Designing a minibinder for nascent polypeptide-associated complex protein

The binder covers part of a beta sheet and a neighboring methionine-rich helix on the nascent polypeptide-associated complex protein of Methanococcus aeolicus. Its 70 residues form three helices and a strand that pairs with the sheet's edge. All structures and binding changes here are computed predictions, not observations.

Target sequence: MFPGRMNPKMMRQMQKMMSDMGMDSKDIKVLKITMELEDKIMVFEKPKVQVMDVMGNKTYTITGRAKNIKKDDIKAEQKEQIKDEEVKLDITKEDIEMVVNQCEVSEEEAKKVLEECNGDIAEAILKLSQ

Starting binder: NNDAFVPILLYPQKMLDAVEDEELKEMIIEIIKKLNETDDPDEIARLARNLQYVIGYAYVKYQMEKEKNQ

In silico complex, binder last:
Amino acid sequence: MFPGRMNPKMMRQMQKMMSDMGMDSKDIKVLKITMELEDKIMVFEKPKVQVMDVMGNKTYTITGRAKNIKKDDIKAEQKEQIKDEEVKLDITKEDIEMVVNQCEVSEEEAKKVLEECNGDIAEAILKLSQ
Amino acid sequence: NNDAFVPILLYPQKMLDAVEDEELKEMIIEIIKKLNETDDPDEIARLARNLQYVIGYAYVKYQMEKEKNQ
């Protein structure tokens, strides 16, 4: 009773070859994934996410339990108490600290300029260097 | 209900289209069959990682073969 032909030795050799070329499957820590579909919302809490970059092509594997929330059960009744009118810019603490350190300005000034530049660090630094 | 344990595989289509080796195709199919047959989260994660490596290897092999025609 020998197992099927997907032998562990071949898998190990394949993985080593890929690793020697710098192409490793890496686990990344993900707290939550939310997928908004046309008729429902799928939520993964603490899924297992594995990433591999193969010659510039990124692959992702997401495994975990998905909760499905039907949109037609959600009325406008929850009339938002939260107005998220702010434009969502991807400005992180690291971006702000980089501008602060590079241009020697306050965090408030760095944040303001980054918002004016739509999160473009290079443009913000250039603007402040004038 | 609405709860399901789901593996989601996100691969660029050009990588999938490049898998031409028959032995590698058979390995991919076998892993997918095993993924459809198990509900064990640890086994699903293990099989998904194996699949990443097999498809990645197939793409590298395909690219190497195309480069020698250059």

Every mutation is in the binder, and each mutant is made from and compared with the parent sequence, the best design so far.

1. Is D3G with N50D a gain, a loss or neutral? Loop residue D3 grazes target R65, A66 and K67, and N50 in helix 3 rests on target M11. The prediction is neutral, so the parent sequence stays. G3 remains peripheral, while D50 keeps the M11 contact and adds a hydrogen bond to target Q15, without evident benefit.

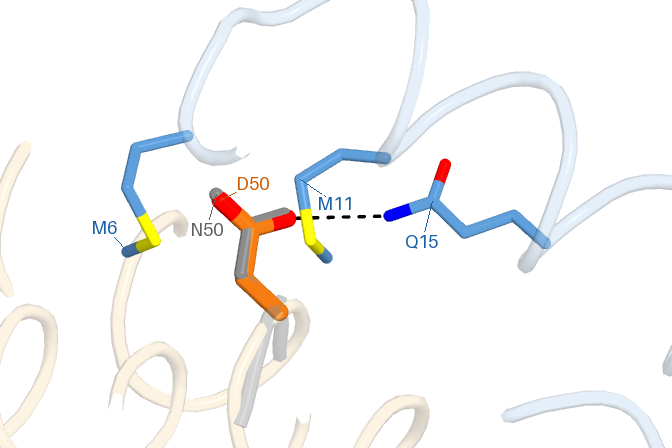
N50D near target M6, M11 and Q15, with the old side chain gray, the new one orange and target residues blue. The close-ups each come from a single predicted structure, whose polar contacts are dashed; the discussion ignores those that don't recur across predictions.

2. Does the binder attach better after L10A, Y53S and Q63W? Strand residue L10 pairs with target Y60. In helix 3, Y53 contacts target Q15, M18, S25 and M52, and Q63 meets target M55. No, it is predicted to attach far less well. No reliable pose emerges. Shrinking two interface side chains may remove important packing, though the bulky tryptophan could also interfere.

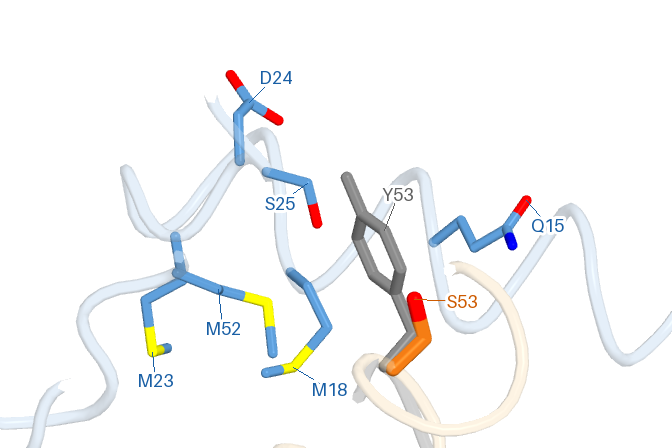
Y53S with target Q15, M18, S25 and M52.

3. L10Y with Q52F: gain, loss or wash? L10 lies against target Y60, while Q52 in helix 3 hydrogen-bonds to target S25, Q50 and T59. A large predicted loss, with no dependable placement of the binder. Phenylalanine cannot make glutamine's side-chain hydrogen bonds, a plausible cause, but L10Y may share the blame.

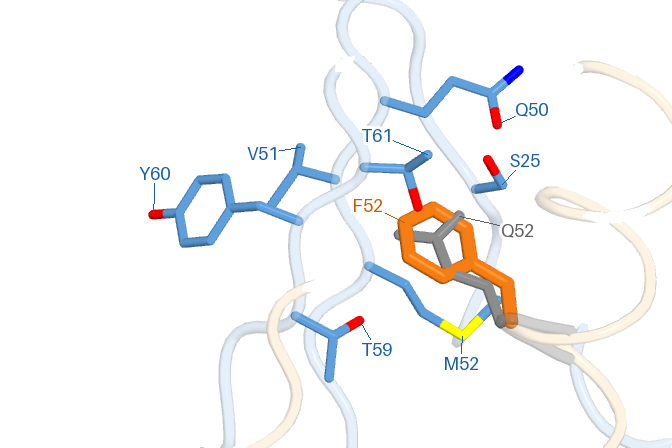
Q52F with target S25, Q50, M52 and T59.

4. What do Q52R and Y57F do to binding? Q52 holds that same polar network, and Y57, also in helix 3, sits among target M14, M17 and M18. They greatly weaken predicted binding, leaving the pose uncertain. Arginine may be too long for glutamine's site and cannot accept hydrogen bonds through its side chain, although this mutant cannot separate the mutations.

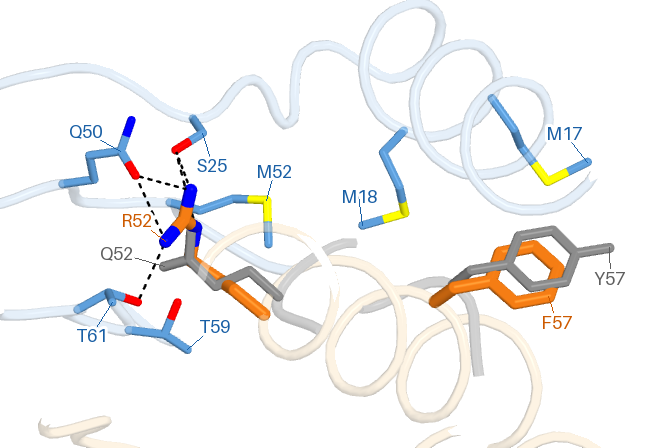
Q52R and Y57F with target M17, M18, S25, Q50 and T59.

5. Would a mutant with L9H and Y57F beat the parent sequence? Strand residue L9 leans on target T61, and Y57 on the target's methionine-rich helix. Yes, it is predicted to, and both mutations are kept. H9 only brushes target Y60 and T61, while F57 retains target M14, M17 and M18. Dropping the hydroxyl may suit this greasy patch, though neither mutation is isolated. Q52R now looks the likelier culprit in mutant 4.

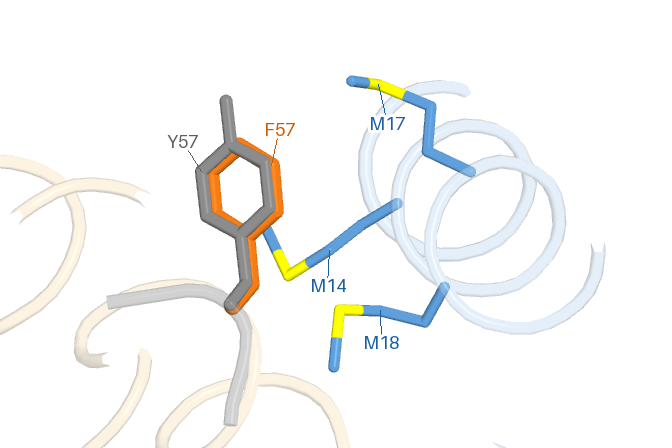
Y57F with target M14, M17 and M18.

6. Does A4P count as a gain, a loss or neutral? In the parent sequence, A4, in the loop before the strand, only skims target G64, R65 and A66. It is a predicted gain and carries forward. P4 makes a backbone hydrogen bond with target A66, and binder E30 settles against target G4. Proline's rigidity probably holds the loop in a shape that extends the strand pairing.

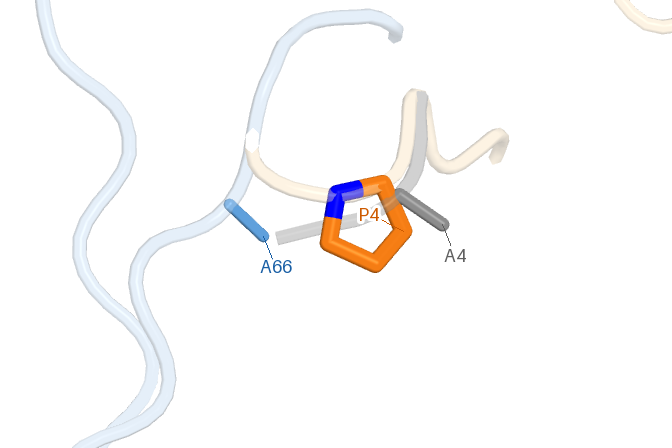
A4P with target A66.

7. Is attachment better with E23G and E30D? These helix 2 glutamates touch target F2 and G4, respectively. No, it is modelled about as before, and neither mutation is kept. G23 makes little contact, D30 forms a salt bridge with target R5, and the helix loses packing against target M14 and M6. The changes may cancel.

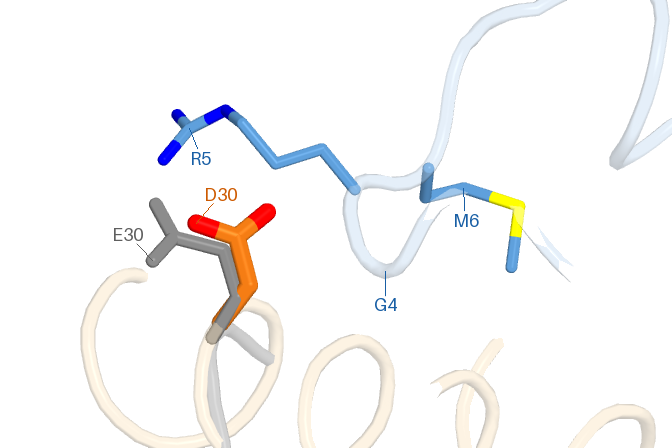
E30D with target G4, R5 and M6.

8. D3E plus I8V: gain, loss or wash? D3 lies at the interface's fringe, while strand residue I8 contacts target M35 and F44 and pairs with target I62. A computed wash, so the parent sequence stands. E3 engages target R65 and K67, and V8 keeps the old contacts while adding packing against target I62. Binder A45 loses its hold on target K48 and Q50, perhaps offsetting these additions.

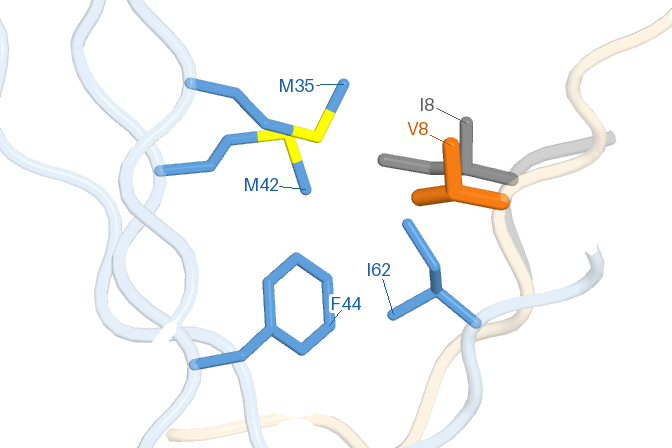
I8V with target M35, M42, F44 and I62.

9. How do V6S, M27V and A45T affect binding? Strand residue V6 touches target F44 and pairs with target G64, M27 in helix 2 meets target M14, and A45 in helix 3 contacts target K48 and Q50. They weaken predicted binding and are dropped. S6 loses both the packing and the backbone bond, V27 shifts to target M6, and T45 keeps alanine's contacts. A loosened strand is a plausible cause, as serine is polar and favors sheets less than valine.

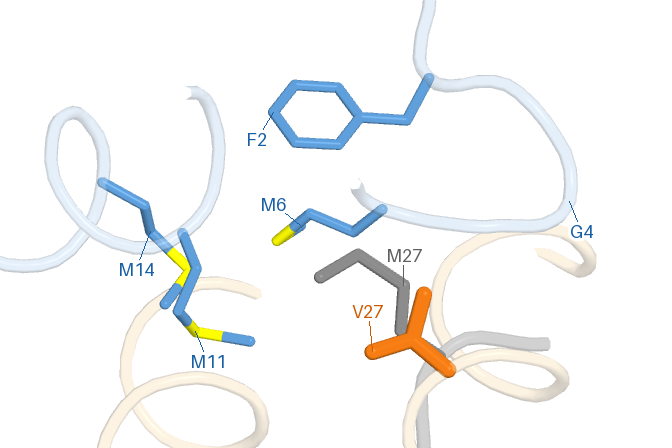
M27V with target M6, M11 and M14.

10. If built, would a mutant with Y11L, K14T and E30H outdo the parent sequence? Loop residue Y11 rests on target T59, K14 in helix 1 hydrogen-bonds to target N57, and E30 touches target G4. Probably not; it is predicted to fall far short. H30 engages target G4 and M6, but L11 and T14 find no lasting partners, and binder I8 leaves target M35 and F44. Losing support beyond the strand may unsettle the strand itself.

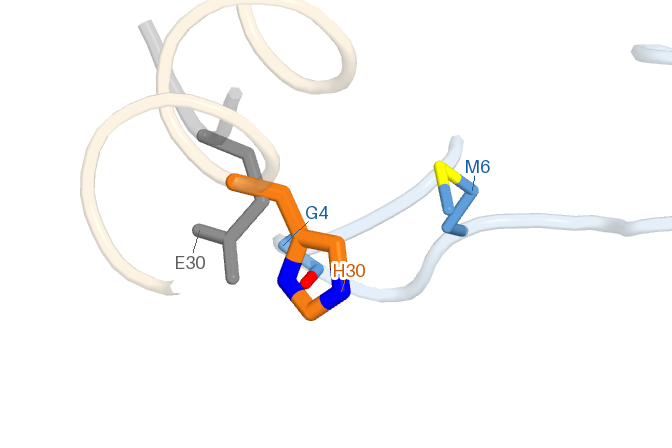
E30H with target G4 and M6.

11. Are I8V, M15V and G56A together a gain, a loss or neutral? I8 sits against target M35 and F44, M15 in helix 1 covers target V54, N57 and T59, and G56 in helix 3 hardly reaches target M18 and V54. They give a predicted gain, and all are kept. V8 again adds packing against target I62, V15 retains only target N57, and A56 nestles against target M52 and V54. Alanine may fill a gap and steady its helix, though its share is not isolated.

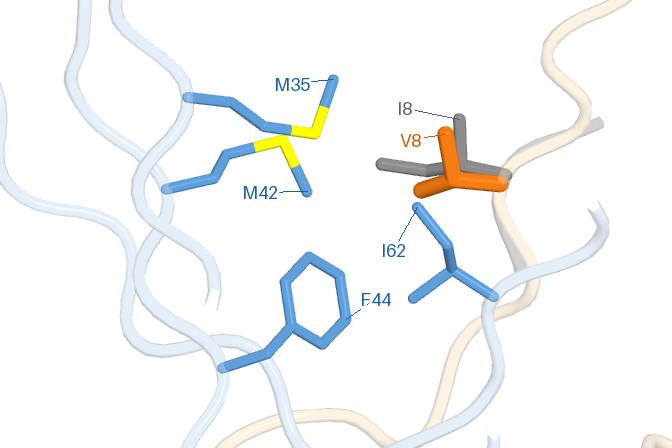
I8V beside target M35, M42, F44 and I62.

12. Does P7A make the binder attach better? This strand proline only grazes target I62 and T63. No, predicted attachment is about the same, and proline stays. A7 touches those residues just as lightly, suggesting that this side chain contributes little.

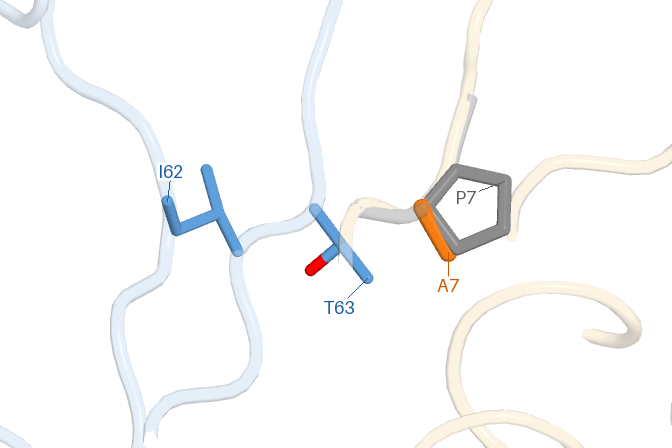
P7A with target I62 and T63.

13. E26D with A45I: gain, loss or wash? E26 in helix 2 skims target G4, and A45 now only brushes target T63. A slight predicted gain, and both carry forward. D26 has no stable target contact, while I45 lies against target K48 and T63. The larger side chain may reach the sheet better, though E26D could contribute.

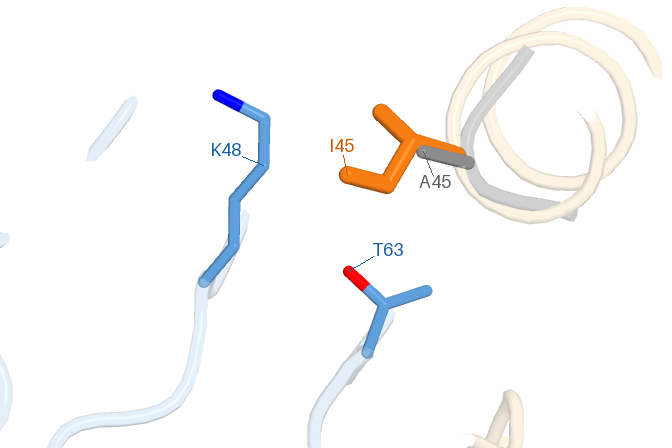
A45I with target K48 and T63.

14. What does I45Q do to binding? It replaces the helix 3 isoleucine lying against target K48 and T63. Nothing notable; predicted binding holds steady, and isoleucine stays. Q45 meets the same residues, so reach may matter more here than hydrophobicity.

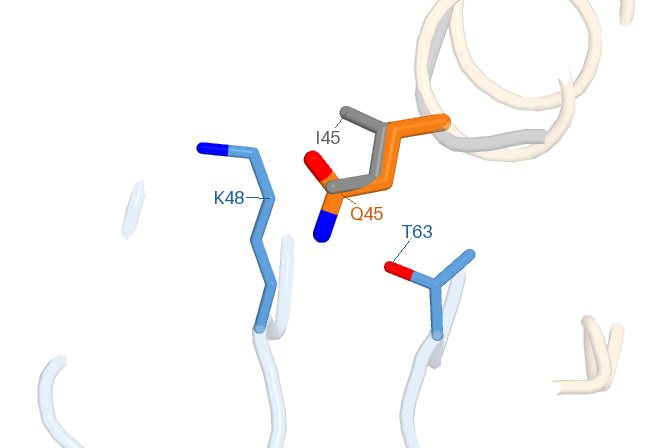
I45Q with target K48 and T63.

The best design is mutant 13, which carries A4P, I8V, L9H, M15V, E26D, A45I, G56A and Y57F and is predicted to bind far better than the starting binder.

Final sequence: NNDPFVPVHLYPQKVLDAVEDEELKDMIIEIIKKLNETDDPDEIIRLARNLQYVIAFAYVKYQMEKEKNQ

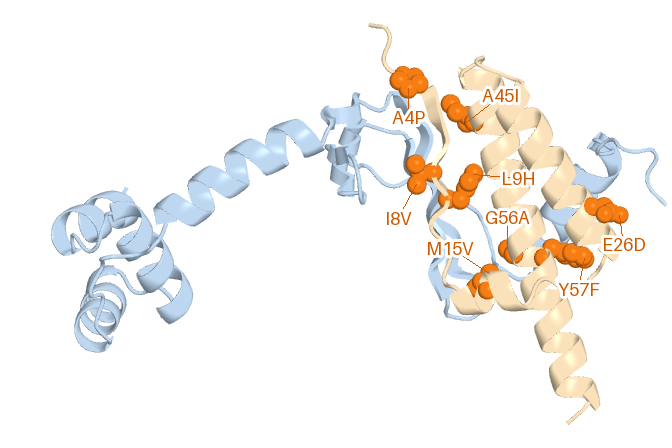
The final complex, with the target pale blue, the binder pale orange and side chains that differ from the start as orange spheres.

The predictions favor a binder that extends the target's sheet, with P4, V6, V8 and L10 making backbone bonds to target A66, G64, I62 and Y60. Proline at position 4 is the only gain traced to a single mutation. Branched nonpolar side chains at positions 6 and 8 appear to suit the patch around target F44.

In binder helix 3, they favor glutamine at 52 for hydrogen bonding, aromatics at 53 and 57 against the target's methionines, and alanine at 56 beside target M52 and V54. Binder M27, V54 and V60 cover the methionine-rich surface too, and position 45 accepts isoleucine or glutamine.

The predictions argue against phenylalanine or arginine at binder position 52, shrinking L10 or Y53, serine at 6, and giving up Y11 and K14, although each warning comes from combined mutations. Mutants that add a salt bridge to target R5 show no net predicted benefit.